The target is 50S ribosomal protein L30e from an archaeon of the TACK group, and the binder is a nanobody.

Target sequence: MEDEVRLAYSSGKVIIGYRKAVKYLKTGKEKPKAIVIAENMPSHMRDMILYLAKMSNVPVIKYPGKSIDLGRAVRKPFFVSTIVIIDPGESRILELAEQKEGS

Starting nanobody: QVQLQESGGGLVQAGGSLRLSCAGSGRTSSISVMAWFRQAPGKEREFVSSILIRSGETVYRDSVKGRFTIARDNAANAVYLQMNSLKPEDTAVYYCAAFTSVSLKVYWGQGTQVTVSS

The predicted pose of the binder on its target:
Amino acid sequence: MEDEVRLAYSSGKVIIGYRKAVKYLKTGKEKPKAIVIAENMPSHMRDMILYLAKMSNVPVIKYPGKSIDLGRAVRKPFFVSTIVIIDPGESRILELAEQKEGS
Amino acid sequence: QVQLQESGGGLVQAGGSLRLSCAGSGRTSSISVMAWFRQAPGKEREFVSSILIRSGETVYRDSVKGRFTIARDNAANAVYLQMNSLKPEDTAVYYCAAFTSVSLKVYWGQGTQVTVSS
């Protein structure tokens, strides 16, 4: 999964960070393809993302790693709990969403 | 298993204020988010504001930010929407919603009419 997230970041269009994700999702702009969340996401932040994703009918992908690992996947020097996939680019990240759990 | 009851709607002149209330009953302990949505005739239902019940974190539609305030009263299992500086474009039926993150279910109230005259 790390490689597919990184490929989405490098070849596609993503939004990185919880606050940016909330800001984007509340606007009702272009519907994202998926939202990736870290394992150790605090429960209140996770609940907000799950709510916004439900209201927008956007699938949520649980990244198999902590926020430090997700930050590394997108080459950021900080913890990343949330990534919004606008365009998966050349990645197969959306195929992994279909295999794991229905939204 | 969650029932929501809105109140506080009505007719008000532009520039005026109204306070909407939403009381929850039933199995409310699982509610993680409460929210307000609105729907004007012939338009899709749109997001207005939401609040995380445990943390108090709030989100607002940009067009209402600074004019509307969502607040919770956890003892009463209720949320409020204080609407100030009302405009005719705020005219709509306002719906209360509750989200349960455990089951990923959304519960809706019946709605309360808000009419803002110019």

The site is a helical surface where target M48, L50, Y51 and M55 lie among polar and charged residues, including H44, D47, K26 and K54. All structures and binding effects here are inferred by computation, not observed. Numbering is sequential along each chain, and every change is to the nanobody.

## Position 35

Problem: Where does A35G stand against the starting design in predicted binding?

Solution: Ahead, so it becomes the working design. Alanine and glycine both only graze target Y51, but binder V33 now reaches target D47 and M48, while some CDR2 contacts lapse. Removing the methyl may let CDR1 settle differently.

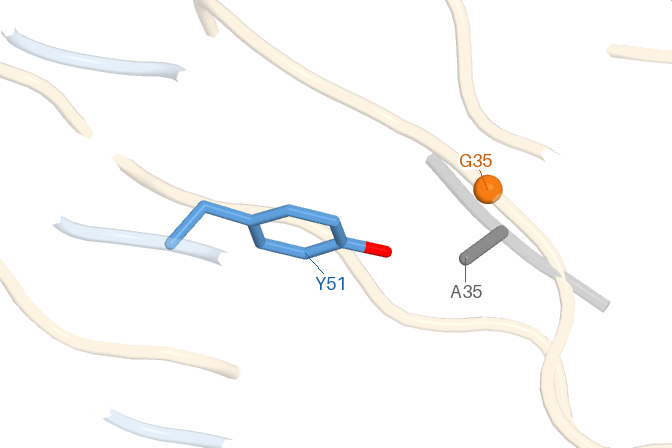
A35G beside target Y51, with the old side chain gray, the new one orange and target residues blue. Only one of the repeated predictions is pictured each time, with dashes for its possible hydrogen bonds; the text goes by what most predictions agree on, which may be fewer bonds.

## Positions 35 and 55

Problem: Is predicted binding worse or better with G35A/S55P?

Solution: About the same, so the working design stays. Proline touches target H44, while binder V33 loses its recent contacts. The two changes may offset each other.

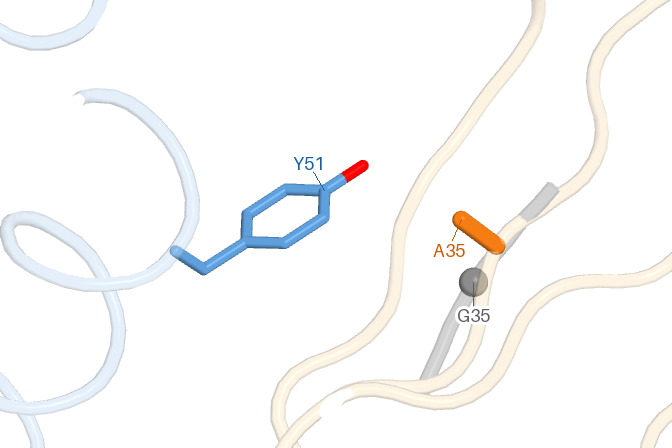
G35A beside target Y51.

## Position 99

Problem: Does F99W tend to improve or spoil modelled binding?

Solution: It spoils it badly and is dropped. Both rings meet target D47, L50, Y51 and K54 from CDR3. Binder S50 loses target Y51, but that hardly explains so large a fall.

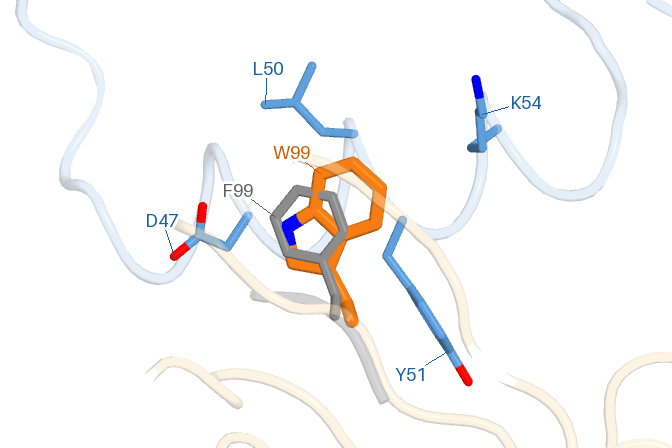
F99W with target D47, L50, Y51 and K54.

## Position 33

Problem: Does V33T make this a weaker binder in the predictions?

Solution: Yes, weaker. Valine lies against target D47, M48 and Y51, whereas threonine keeps only Y51. A hydroxyl probably suits this partly nonpolar spot less than a methyl, so valine stays.

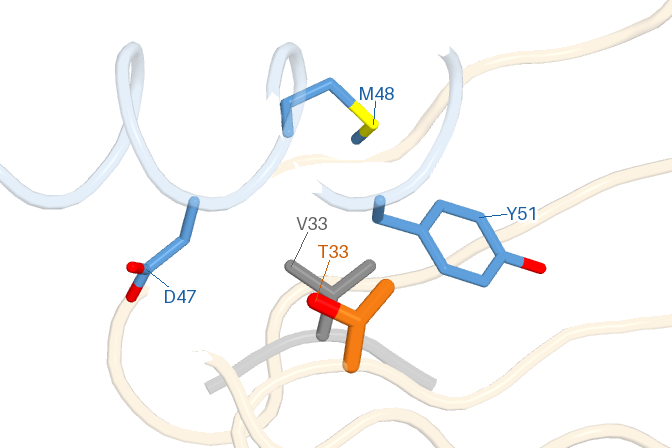
V33T with target D47, M48 and Y51.

## Position 52

Problem: Where does L52V place in computed binding?

Solution: Ahead of the working design, which it replaces. Valine keeps leucine's contacts with target H44 and M48. The shorter side chain may ease the fit of CDR2, where binder S55 regains target H44 and binder E57 again hydrogen-bonds to target Y18.

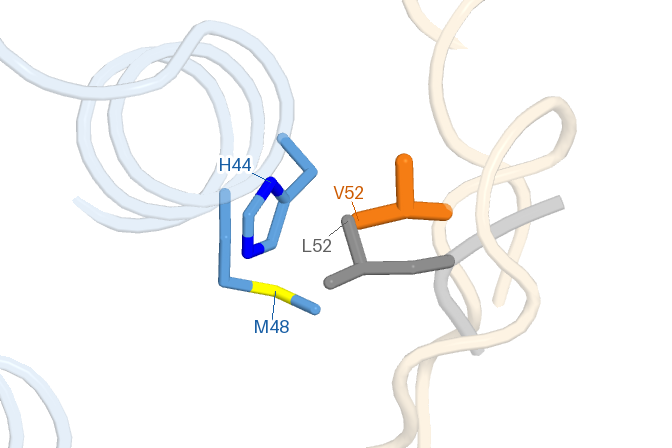
L52V with target H44 and M48.

## Position 59

Problem: Is binding expected to be worse or better with V59T?

Solution: Far worse, so valine stays. Threonine gains a hydrogen bond to target K26 but loses valine's contact with target V22, and the salt bridge from binder D62 to that lysine disappears. The new bond seems a poor exchange.

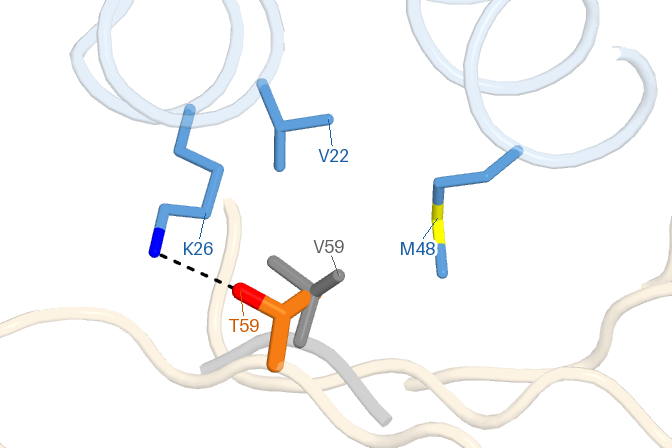
V59T with target V22, K26 and M48.

## Positions 33 and 101

Problem: Does V33L/S101L improve or spoil predicted binding?

Solution: It spoils it severely and is discarded. The complex cannot be modelled reliably, so the new contacts are unknown. Leucine is bulkier than either original and cannot make serine's hydrogen bond to target D47, but neither change can be blamed individually.

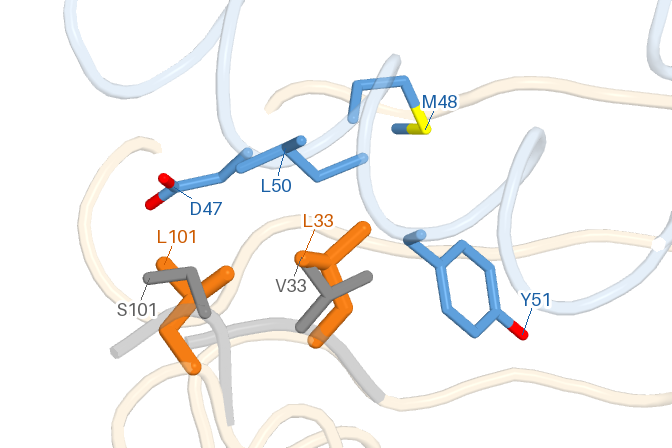
V33L/S101L with target D47, M48, L50 and Y51.

## Position 33 again

Problem: Does V33I weaken computed binding?

Solution: Yes, and it is not kept. Isoleucine adds target M48 to valine's contacts, but binder V52 loses both that methionine and target H44. The extra carbon may displace a useful neighbour.

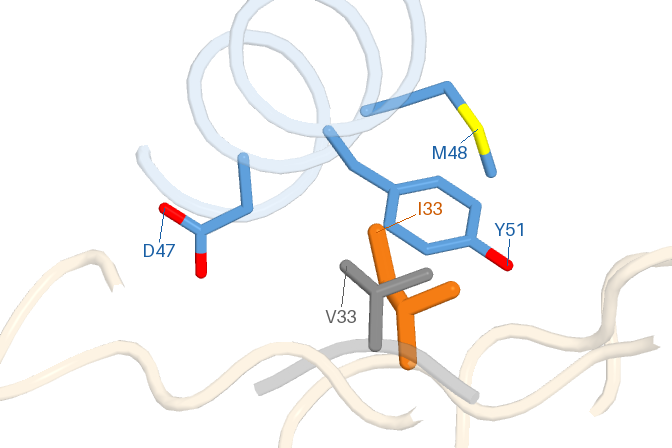
V33I with target D47, M48 and Y51.

## Positions 55 and 57

Problem: How does S55Y/E57N compare in modelled binding?

Solution: It comes out ahead and becomes the working design. Tyrosine covers target S43 as well as H44. Asparagine trades glutamate's hydrogen bond to target Y18 for one to the backbone of H44. Together they plausibly grip this end of the helix better.

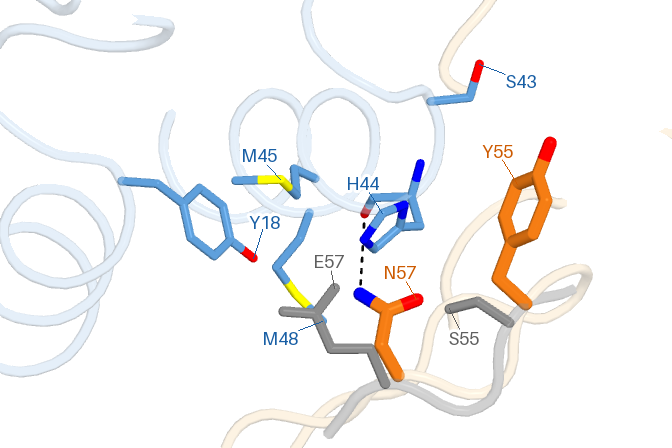
S55Y/E57N with target Y18, S43, H44, M45 and M48.

## Positions 50 and 55

Problem: Is predicted binding better or worse with S50G/Y55A?

Solution: Worse, so both are dropped. Glycine scarcely reaches target M48 and Y51, which serine rests against, and alanine loses target S43. Either loss of contact could be responsible.

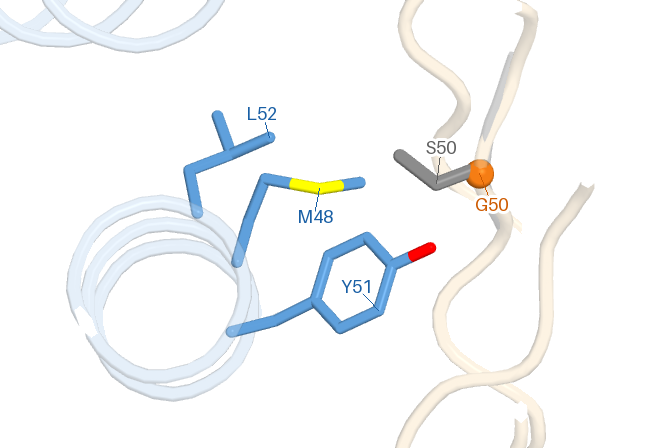
S50G with target M48, Y51 and L52.

## Position 99 again

Problem: Does F99W help or harm modelled binding in the current working design?

Solution: It harms it greatly, and phenylalanine stays. The ring gains target D47 but loses K54, and binder S101 loses its hydrogen bond to that aspartate. The larger ring may sit poorly among these CDR3 neighbours.

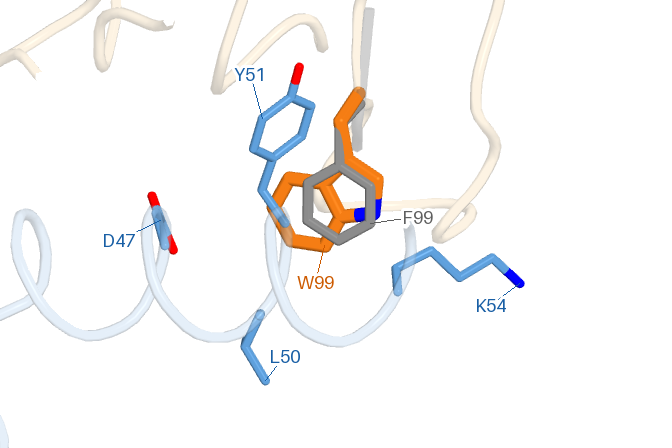
F99W with target D47, L50, Y51 and K54.

## Positions 99, 100, 101 and 104

Problem: Is F99W/T100I/S101R/L104N predicted to be a weaker binder?

Solution: No, a stronger one, and it becomes the working design. Arginine replaces serine's hydrogen bond to target D47 with a salt bridge and lies along target L50 and R46, despite the latter's like charge. Binder N104 makes a backbone hydrogen bond to target K54, which the tryptophan again leaves. Position 100 has no consistent contact. The companions apparently accommodate or outweigh the tryptophan, though none can be credited alone.

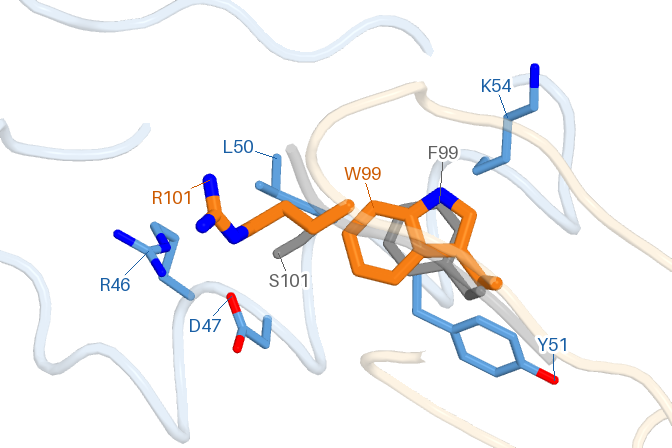
F99W/S101R with target R46, D47, L50, Y51 and K54.

## Positions 50 and 57

Problem: Where does S50T/N57S stand in expected binding?

Solution: Behind the working design, which stays. Threonine keeps target M48 and Y51, but the shorter serine at 57 loses the bond to the target H44 backbone. That loss is a plausible cause, though the changes are not separated.

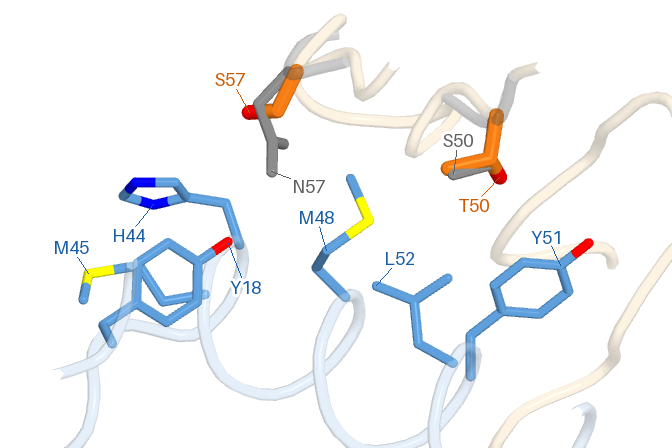
S50T/N57S with target Y18, H44, M48 and Y51.

## Position 55

Problem: Is computed binding worse or better with Y55S?

Solution: Worse, so tyrosine stays. Serine keeps target H44 but misses S43, and binder N57 loses its hydrogen bond. Tyrosine may both cover the surface and steady its neighbour.

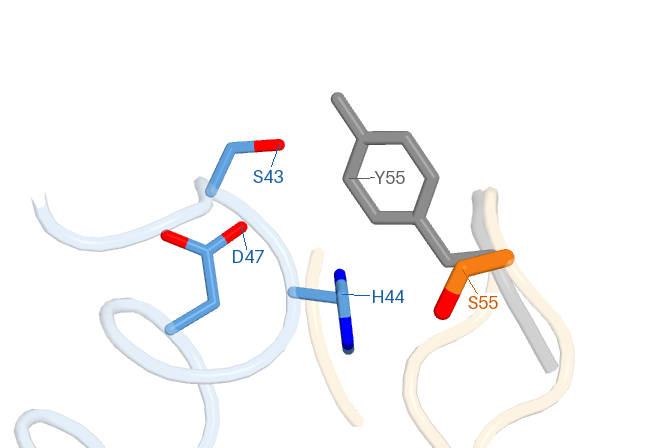
Y55S with target S43, H44 and D47.

## Positions 52, 55, 58 and 106

Problem: Does V52T/Y55F/T58K/V106E improve or spoil predicted binding?

Solution: It spoils it greatly and is set aside. Glutamate forms a salt bridge with target K54, but threonine loosens contact with target D47 and M48, phenylalanine misses target S43, and lysine finds no lasting partner. Binder N57 also loses its hydrogen bond. The CDR2 losses may outweigh the new charge pair.

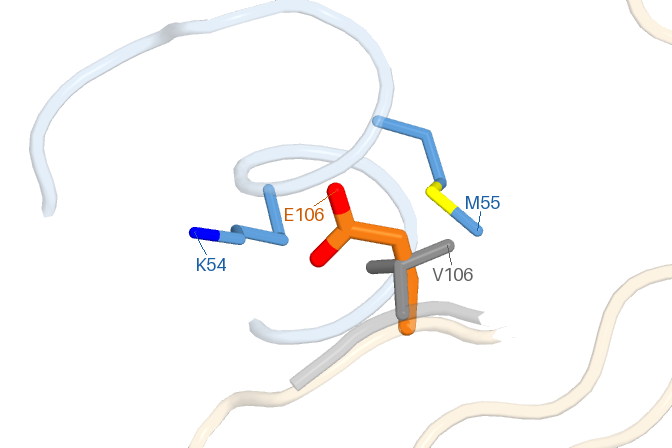
V106E with target K54 and M55.

## Position 57

Problem: Does N57E make the modelled binding weaker?

Solution: Yes, so asparagine stays. Glutamate bonds to target Y18 instead of the H44 backbone. Asparagine's amide can donate a hydrogen bond as well as accept one, which may suit that backbone better.

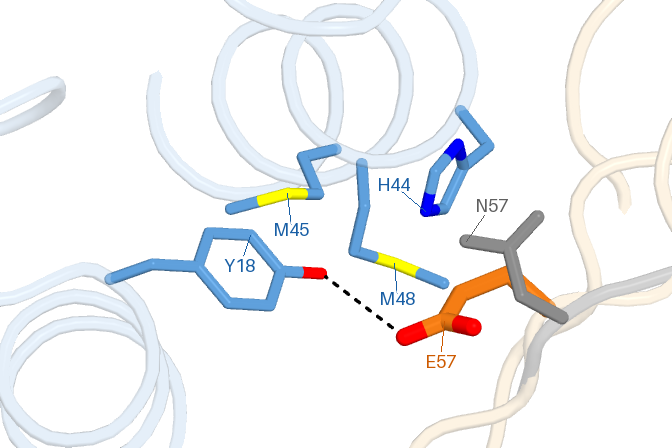
N57E with target Y18, H44, M45 and M48.

## Positions 59 and 97

Problem: Where does V59I/A97I place in predicted binding?

Solution: Behind, so neither is kept. Binder I59 adds target K26, and binder I97 presses against target Y51 and M55. Yet binder V33 loses target D47 and binder F47 loses target L52, suggesting that the added bulk shifts the fit.

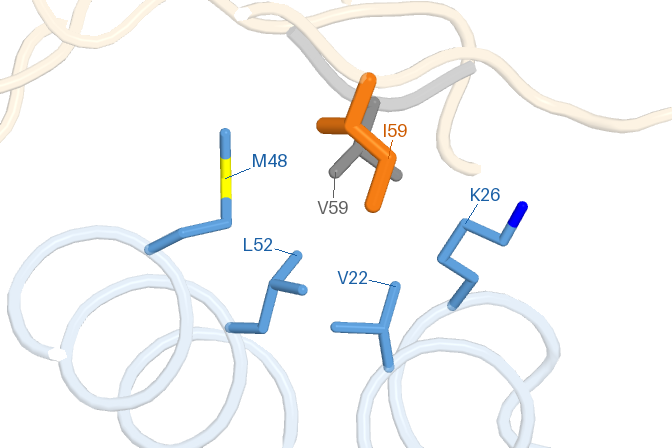
V59I with target V22, K26, M48 and L52.

## The resulting design

The best design carries A35G/L52V/S55Y/E57N/F99W/T100I/S101R/L104N. It has a confidently modelled interface and is predicted to bind far better than the start.

Final sequence: QVQLQESGGGLVQAGGSLRLSCAGSGRTSSISVMGWFRQAPGKEREFVSSIVIRYGNTVYRDSVKGRFTIARDNAANAVYLQMNSLKPEDTAVYYCAAWIRVSNKVYWGQGTQVTVSS

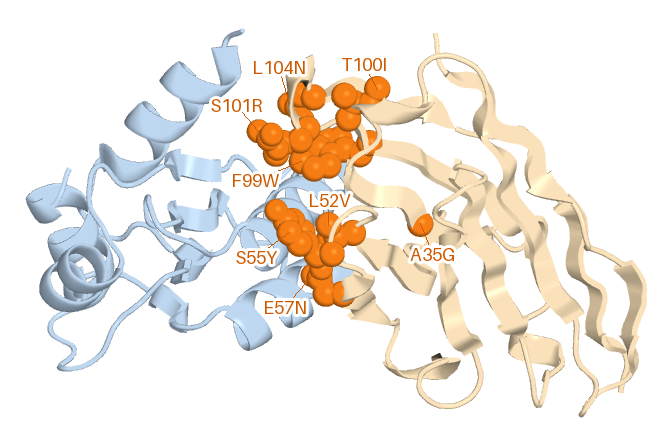
The whole final complex, with the target pale blue, the binder pale orange and side chains that differ from the start as orange spheres.

## What this target wants

The predictions favor compact nonpolar side chains around target M48: valines at binder positions 33, 52 and 59, with glycine at 35 near target Y51. At target S43 and H44, they favor binder Y55 and N57, since reverting either lowers predicted binding.

In CDR3, they favor W99, I100, R101 and N104 as a set, with the arginine paired to target D47. Binder F37, V106 and W108 cover target M55, while binder F47, Y60 and D62 hold target K26, although these framework positions are never varied.

The predictions argue against threonine at 33 or 59, extra bulk at 33, and tryptophan at 99 on its own. They also caution against gaining a hydrogen bond or salt bridge at the expense of neighbouring contacts.